# Designing a minibinder against integration host factor subunit alpha

The target is integration host factor subunit alpha from Pseudoalteromonas.

Target sequence: MAISKTELADHVADAMKISKTDARGCVNAVIDAFCDALQAGQDVRVQGFGTLKVVQRNARLGRNPSTKEPVPIDACNTVQFKVSQRLKELLPNVK

Starting binder sequence: MSIEELIKALADLIDELIEKLDKKGKKNSKDDEKAITKVIVLEFILLGTKFMYKRAKKKKDKKAIKKIKKILKNAIEKAKEELKKLDS

Modelled complex:
Amino acid sequence: MAISKTELADHVADAMKISKTDARGCVNAVIDAFCDALQAGQDVRVQGFGTLKVVQRNARLGRNPSTKEPVPIDACNTVQFKVSQRLKELLPNVK
Amino acid sequence: MSIEELIKALADLIDELIEKLDKKGKKNSKDDEKAITKVIVLEFILLGTKFMYKRAKKKKDKKAIKKIKKILKNAIEKAKEELKKLDS
């Protein structure tokens, strides 16, 4: 089950000893800043957490899953996340 | 203090926290895990307040300026508390 934005803000409020309203404002601003930076083609690096990278997927020929006919797929950008080594070491070893 | 000065103060404190955590080495203790998490949250707050400030300054939004200062002052206080724990 995924954590919601509201639950994330509650965690920030507790960790930082700030009001839930202030924490919610900060969380929203961070998300806005990520979106703005990524839309400008800039990577977002947060030390201890990881890096959001804008990567380009080239134009290619896809396939209609129903008809199996070729369908052009335009080049598009996407975002990849590269986790920091320190956070990776904290992740549970479930395999 | 101006927002610019508060931003610099918080950034300097975060850098000091990271430096001290790196000097303690890598231990998988609960205290080290909590300290790393708090540093990450402080980095996000710094990023968020920088963005809020950029927009508030452009719009000349005095209410947003006051809120950003409050958030930054609280984050600076928290960062100082964490530095004291690492020094003790």

All structures here are predictions, and every change in binding is a computational model's judgement of them, not a measurement.

## The binder's second helix and its neighbours

The first mutant has leucine in place of the binder's Gly48 and methionine in place of Phe51, and it ranks far lower than the starting design. Both sites are on helix 2, where Gly48 grazes the target's Ala29 and Val30, and Phe51 rests against its Ala29, Asp32, Ala33 and Asp36. The mutant has no reliable predicted pose. Glycine has no side chain, so leucine may crowd a spot where the helices approach closely, although either substitution could be responsible.

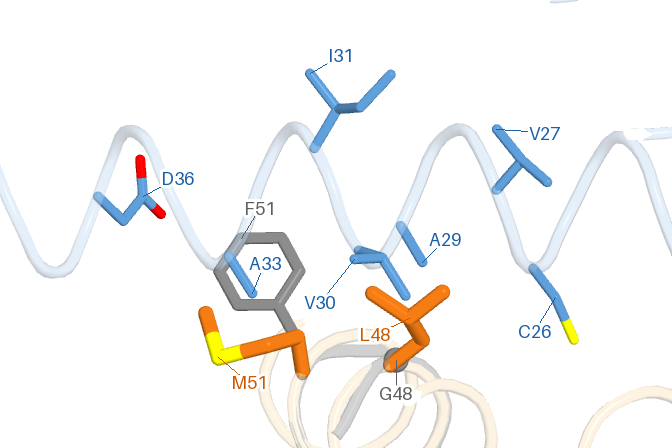
Leucine in place of binder Gly48 and methionine in place of Phe51, laid onto the earlier design's pose, with old side chains gray, new ones orange and target residues, including Ala29, Val30, Ala33 and Asp36, blue. Dashes in these pictures mark polar contacts in a single prediction; some don't hold up in repeat predictions, and the text doesn't count them.

With serine in place of the binder's Gly48 and lysine in place of Ile71, predicted affinity decreases sharply. Ile71, on helix 3, lies against the target's Asp22. Lysine might seem a natural partner for that acid, but the model cannot place this mutant with confidence. Serine also brings a hydroxyl toward the nonpolar Ala29 and Val30 of the target, and the two effects cannot be separated.

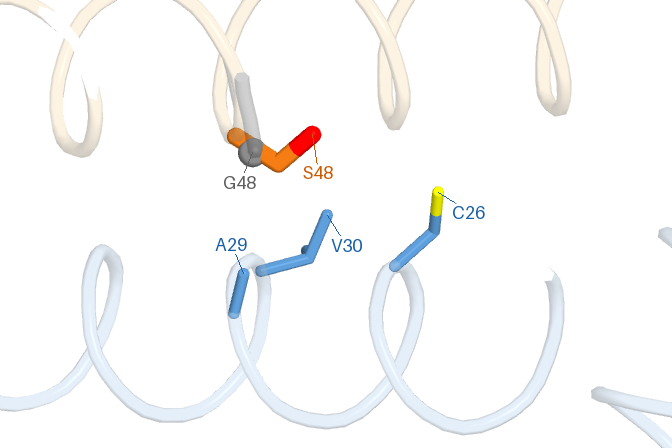
Serine in place of binder Gly48, with the target's Cys26, Ala29 and Val30.

Glutamine in place of the binder's Ile18, together with phenylalanine in place of Ile40, underperforms in silico. In the starting design, Ile18 on helix 1 touches the target's Gln47, while Ile40 on helix 2 sits against the target's Gly48 and Phe49. No dependable pose emerges. One substitution makes a greasy side chain polar and the other adds a rigid ring, and either might spoil the fit to this loop and strand.

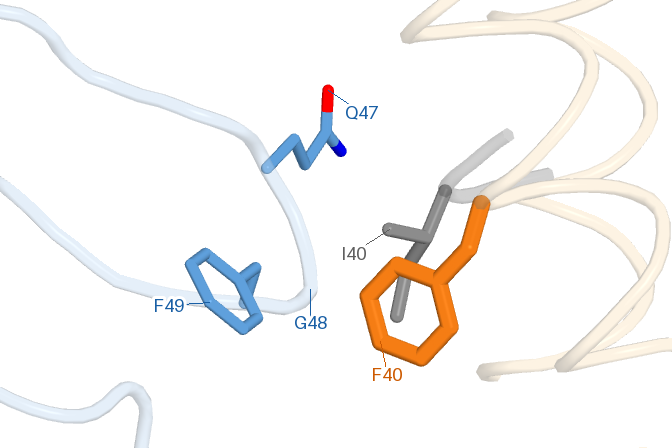
Phenylalanine in place of binder Ile40, beside the target's Gln47, Gly48 and Phe49.

The next mutant puts lysine in place of Phe51 and glutamine in place of Lys78, and it ranks far higher, becoming the current lead. Lys51 still lies along the target's Ala29, Asp32 and Ala33, and it now forms a salt bridge with Asp36. Lysine plausibly suits this mixed surface because its hydrocarbon stem can cover the alanines while its charged tip meets the acid.

On helix 3, Gln78 stays against the target's Met16 but lacks the hydrogen bond that Lys78 made to the backbone of Ala15. The binder's Lys38 now bonds to that backbone instead, while its Phe44 loses touch with the target's Val30. The gain belongs to the pair of substitutions, and both are carried forward.

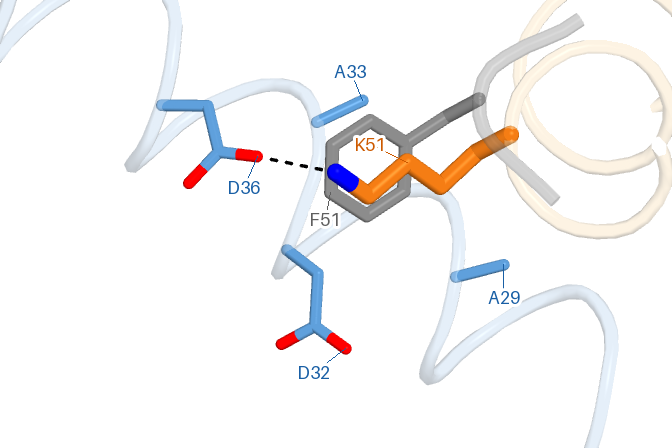
Lysine in place of binder Phe51, with the target's Ala29, Asp32, Ala33 and Asp36.

## Facing the target's Phe49 and Ala29

Lysine in place of Ile40, on its own, makes predicted affinity decrease steeply from that of the current lead. The packing on the target's Gly48 and Phe49 gives way to an uncertain pose, and this time the position responsible is unambiguous. The site probably needs a compact hydrophobic side chain, and a charge buried here would be costly.

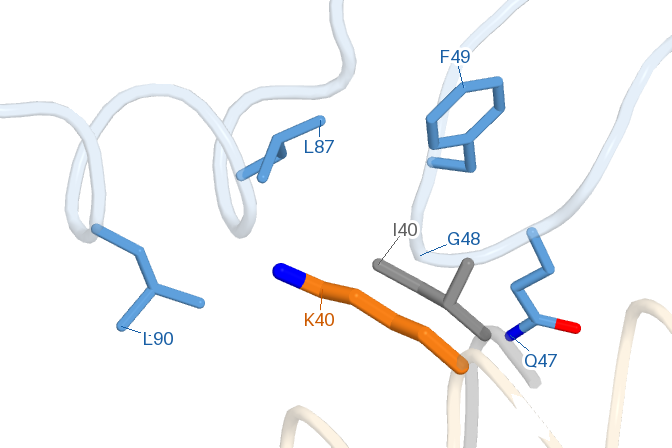
Lysine in place of binder Ile40, among the target's Gly48, Phe49, Leu87 and Leu90.

A mutant with leucine in place of Glu43 and glutamine in place of Met52 underperforms badly in silico. In the current lead, these helix 2 residues touch different regions: Glu43 meets the target's Val46, and Met52 covers its Cys26 and Ala29. The mutant cannot be docked convincingly. Glutamine is about as long as methionine, but its amide may be a poor match for that nonpolar patch. Removing the charge at position 43 could also contribute.

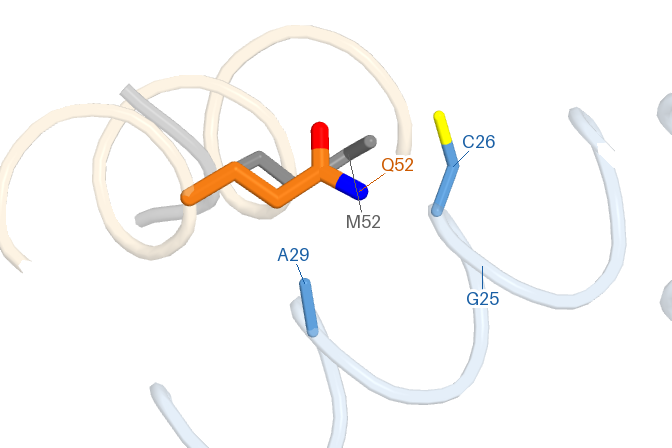
Glutamine in place of binder Met52, near the target's Gly25, Cys26 and Ala29.

Aspartate in place of the binder's Gly48, paired with glutamine in place of Arg55, also ranks far below the current lead. Again the pose is unresolved, and there are two reasonable explanations. Aspartate puts a charge where glycine just brushes the target's Cys26, Ala29 and Val30. Meanwhile, neutral glutamine cannot reproduce the salt bridge from Arg55 to the target's Asp32.

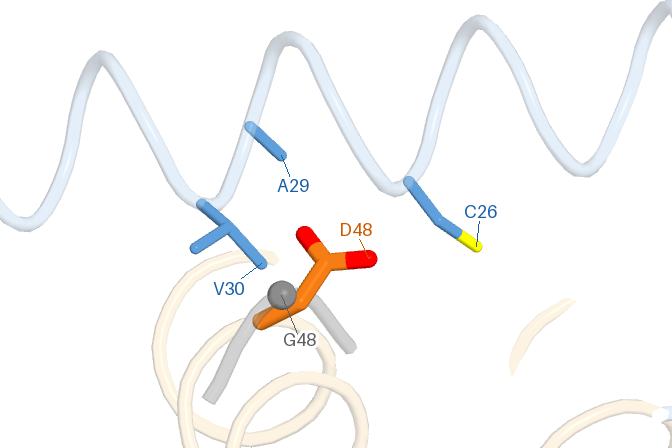
Aspartate in place of binder Gly48, facing the target's Cys26, Ala29 and Val30.

Predicted affinity decreases heavily with tyrosine in place of Lys26, tryptophan in place of Ile40 and tyrosine in place of Met52. Lys26, on a binder loop, has no stable target contact in the current lead. Suspicion therefore falls more on the rings at positions 40 and 52, which may be too bulky for the surfaces at the target's Phe49 and Ala29. Without a trustworthy pose, that remains an inference.

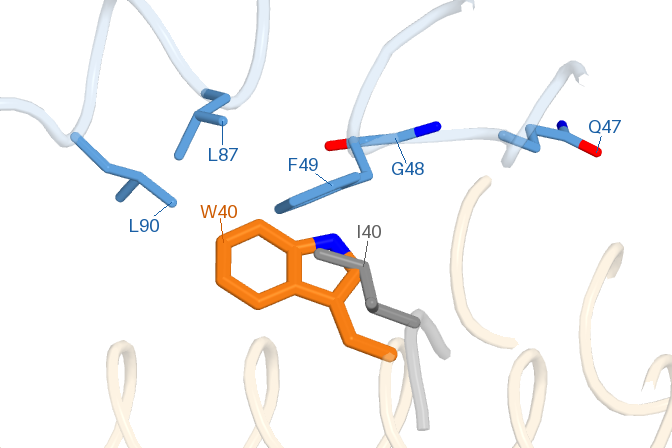
Tryptophan in place of binder Ile40, with the target's Gly48, Phe49, Leu87 and Leu90.

## Along the target's Ala15 to Asp22

Serine in place of Asn74 outperforms the current lead in silico and takes over that role. Asn74, on helix 3, hydrogen bonds to the backbone of the target's Lys17 and leans on the target's Ile18. Ser74 gives up that packing but bonds to the backbones of both Met16 and Lys17. The shorter side chain seems to place its hydroxyl well against this helix end.

Other contacts shift too. The binder's Gln78 reaches the target's Lys17 and its Glu43 gains a hydrogen bond to the target's Gln47, while Ile71 leaves the target's Ile18.

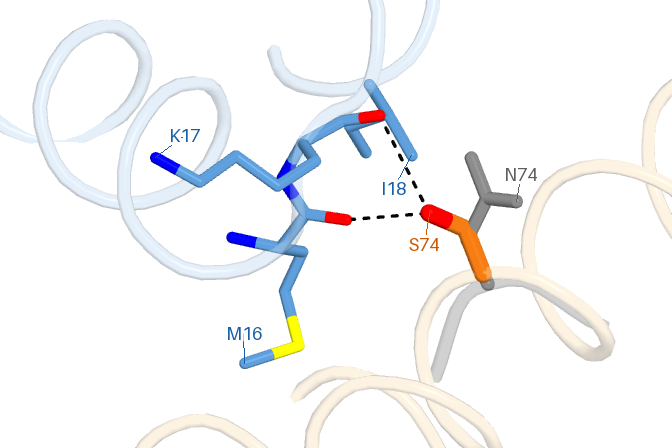
Serine in place of binder Asn74, beside the target's Met16, Lys17 and Ile18.

Leucine in place of Ile36, glutamate in place of Lys38 and alanine in place of the binder's Gly48 leave predicted affinity essentially unchanged, and none is retained. Leu36 keeps its hold on the target's Arg86 and Leu90 and adds the target's Gly48. Glu38 loses the hydrogen bond to the target's Ala15 backbone, as expected for a side chain that cannot donate one. Ala48 settles against the target's Cys26. Gains and losses may cancel, but position 48 apparently has room for a methyl group.

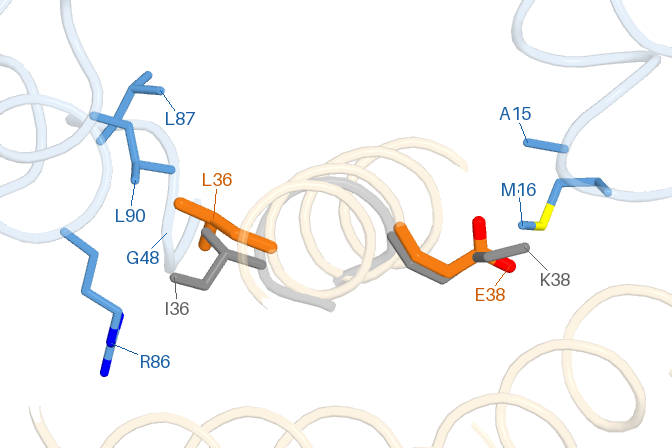
Leucine in place of binder Ile36 and glutamate in place of Lys38, with the target's Ala15, Met16, Gly48, Arg86 and Leu90.

Predicted affinity increases with isoleucine in place of Leu21, isoleucine in place of Val41 and arginine in place of Lys70, so this mutant becomes the current lead. Ile41, slightly larger than valine, extends its packing from the target's Val12 and Met16 to Ala15. Arg70 forms a salt bridge with the target's Asp22, which Lys70 was not steadily engaging, although the binder's Lys67 loses its own bridge to that acid. Ile21 drops a marginal contact with the target's Arg86. Fuller packing and a well-placed arginine are plausible causes, but neither is tested alone.

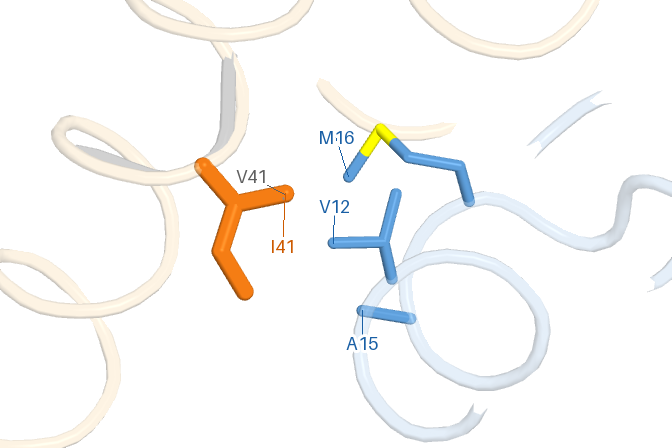
Isoleucine in place of binder Val41, against the target's Val12, Ala15 and Met16.

## Polar contacts at the target's Gln47 and Asp22

A mutant carrying methionine in place of Lys24, methionine in place of Glu33 and aspartate in place of Glu43 ranks lower than the current lead. Position 24 makes no lasting target contact either way, and Met33 rests on the target's Leu90 as Glu33 did. The clearest difference is at position 43. Glutamate packs against the target's Val46 and Gln47 and hydrogen bonds to Gln47, whereas aspartate, one carbon shorter, hardly reaches either.

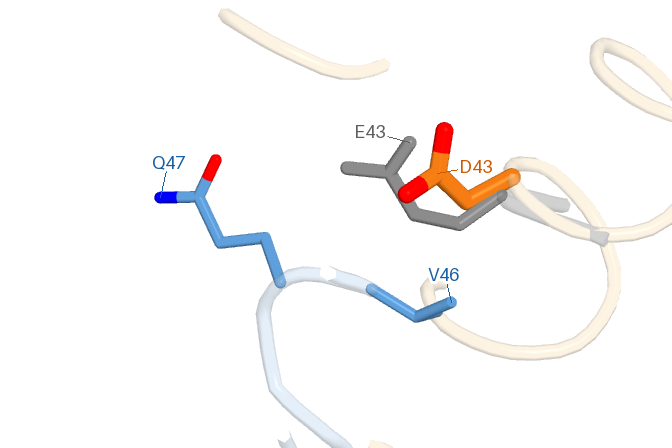
Aspartate in place of binder Glu43, near the target's Val46 and Gln47.

Glutamate in place of the binder's Asp22, combined with aspartate in place of Glu43, underperforms in silico. The binder's Asp22, on helix 1, has a salt bridge to the target's Arg86 that the longer glutamate fails to keep. Here Asp43 does reach the target's Val46 and Gln47, but its hydrogen bond goes to the Gln47 backbone. Both substitutions preserve charge, which suggests that side-chain length matters in at least one of these positions.

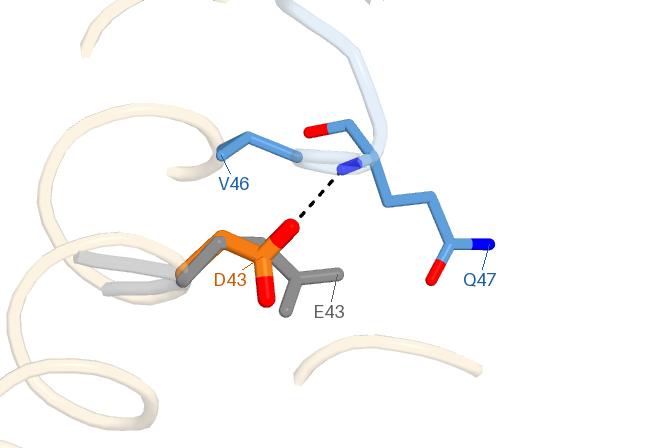
Aspartate in place of binder Glu43, with the target's Val46 and Gln47.

Arginine in place of Lys67 ranks about level with the current lead and is not adopted. Lys67, on helix 3, simply lies against the target's Asp22. Arg67 adds a salt bridge to it and a hydrogen bond to the backbone of the target's Thr21. These extra contacts bring no clear predicted benefit, perhaps because the binder's Arg70 already pairs with the same acid.

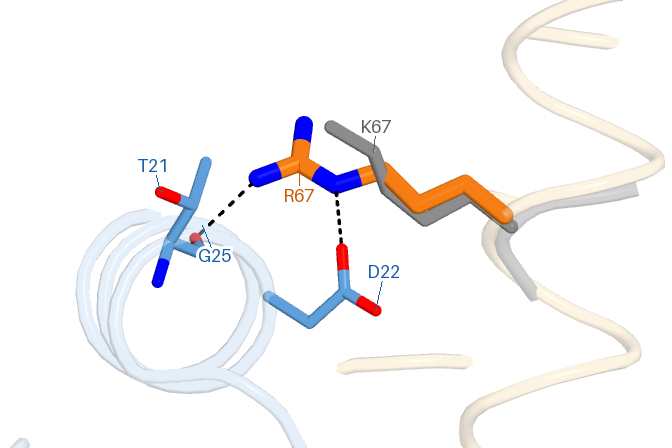
Arginine in place of binder Lys67, with the target's Thr21, Asp22 and Gly25.

## The second helix and the loop before it

With leucine in place of Phe44 and tyrosine in place of Lys51, predicted affinity holds steady, and the current lead stays. Phe44 sits among the target's Phe34, Val46 and Phe49. The smaller leucine keeps Val46 and picks up Val30, but loses the aromatic partners. Tyr51 covers the same stretch of target helix as lysine, with a hydrogen bond to Asp36 replacing the salt bridge. A polar tip that engages this acid may be what counts, since the original phenylalanine had none.

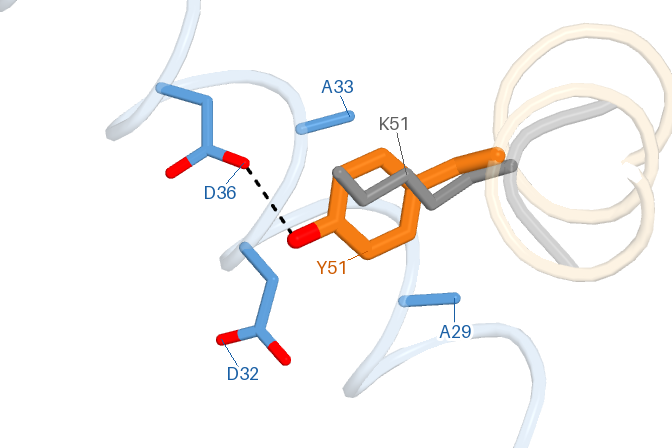
Tyrosine in place of binder Lys51, along the target's Ala29, Asp32, Ala33 and Asp36.

Methionine in place of Lys24, leucine in place of Lys26 and leucine in place of Phe44 together perform much like the current lead in silico, and are set aside. Met24 again finds no steady partner. Leu26 forfeits the salt bridge that Lys26 makes to the target's Glu89 in this lead, while the nearby Asn28 comes to rest on the target's Leu90. Leu44 again contacts the target's Val30 and Val46, supporting the idea that this site accepts more than one hydrophobic shape.

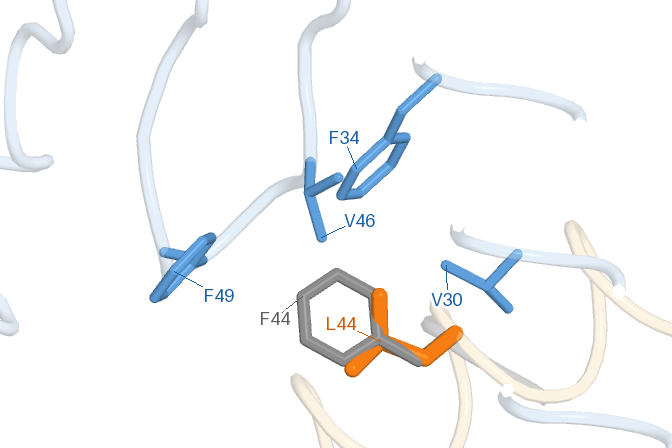
Leucine in place of binder Phe44, among the target's Val30, Phe34, Val46 and Phe49.

The mutant with leucine in place of Glu33, methionine in place of Ile45 and tyrosine in place of Met52 ranks much lower than the current lead. Leu33 still touches the target's Leu90, and Met45 keeps the target's Met16 while adding Cys26. Tyr52, however, leaves the target's Cys26 and Ala29 for Gly25, packing on it and bonding to its backbone. Elsewhere, the binder's Leu47 loses the target's Ala33, and Ser74 loses its backbone hydrogen bonds. The ring may be pushing the binder out of position, though Met45 could share the blame.

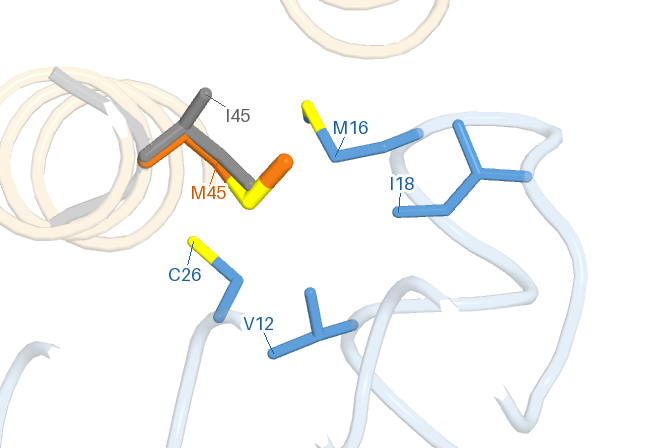
Methionine in place of binder Ile45, with the target's Val12, Met16, Ile18 and Cys26.

Leucine in place of Lys26 plus aspartate in place of Glu43 makes predicted affinity decrease. Leu26 trades the salt bridge with the target's Glu89 for packing on its Arg86, and Asp43 again bonds to the backbone of the target's Gln47. Leu26 appeared earlier in a mutant that held level, whereas every mutant with Asp43 ranks lower. The shortened acid is thus the likelier cause, although it is never tested by itself.

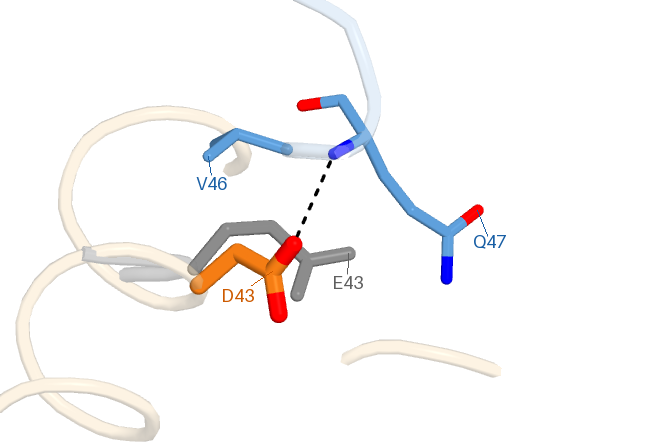
Aspartate in place of binder Glu43, next to the target's Val46 and Gln47.

## What the target wants from a binder

The best design overall is the current lead, carrying Ile21, Ile41, Lys51, Arg70, Ser74 and Gln78. It ranks far higher than the starting design, and its interface is predicted with confidence.

Final binder sequence: MSIEELIKALADLIDELIEKIDKKGKKNSKDDEKAITKVIILEFILLGTKKMYKRAKKKKDKKAIKKIKRILKSAIEQAKEELKKLDS

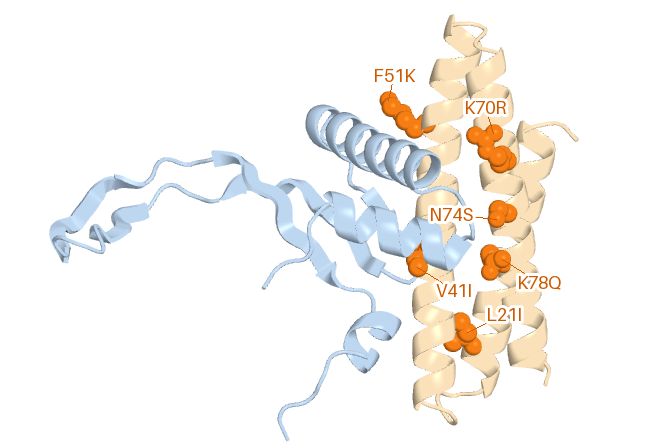
The whole final complex, with the target pale blue, the binder pale orange and the side chains that differ from the start shown as orange spheres.

The predictions favor a hydrophobic face on the binder's helix 2. This means isoleucine at position 40 against the target's Gly48, Phe49 and Leu87, isoleucine at 41 against Val12, Ala15 and Met16, and methionine at 52 over Cys26 and Ala29. Position 44 appears to accept phenylalanine or leucine, while position 48 seems to need glycine or alanine.

Around that face, they favor polar side chains with the right reach. Binder position 51 suits lysine or tyrosine directed at the target's Asp36, and binder Arg55 and Arg70 pair with the target's Asp32 and Asp22. The binder's own Asp22 meets the target's Arg86, its Glu43 meets Gln47, and its small Ser74 fits the backbone of Met16 and Lys17.

The predictions argue most directly against lysine at binder position 40. Evidence from combined substitutions also disfavors aromatic rings at 40 or 52, glutamine at 52, large or polar residues at 48, and a shorter acid at 43.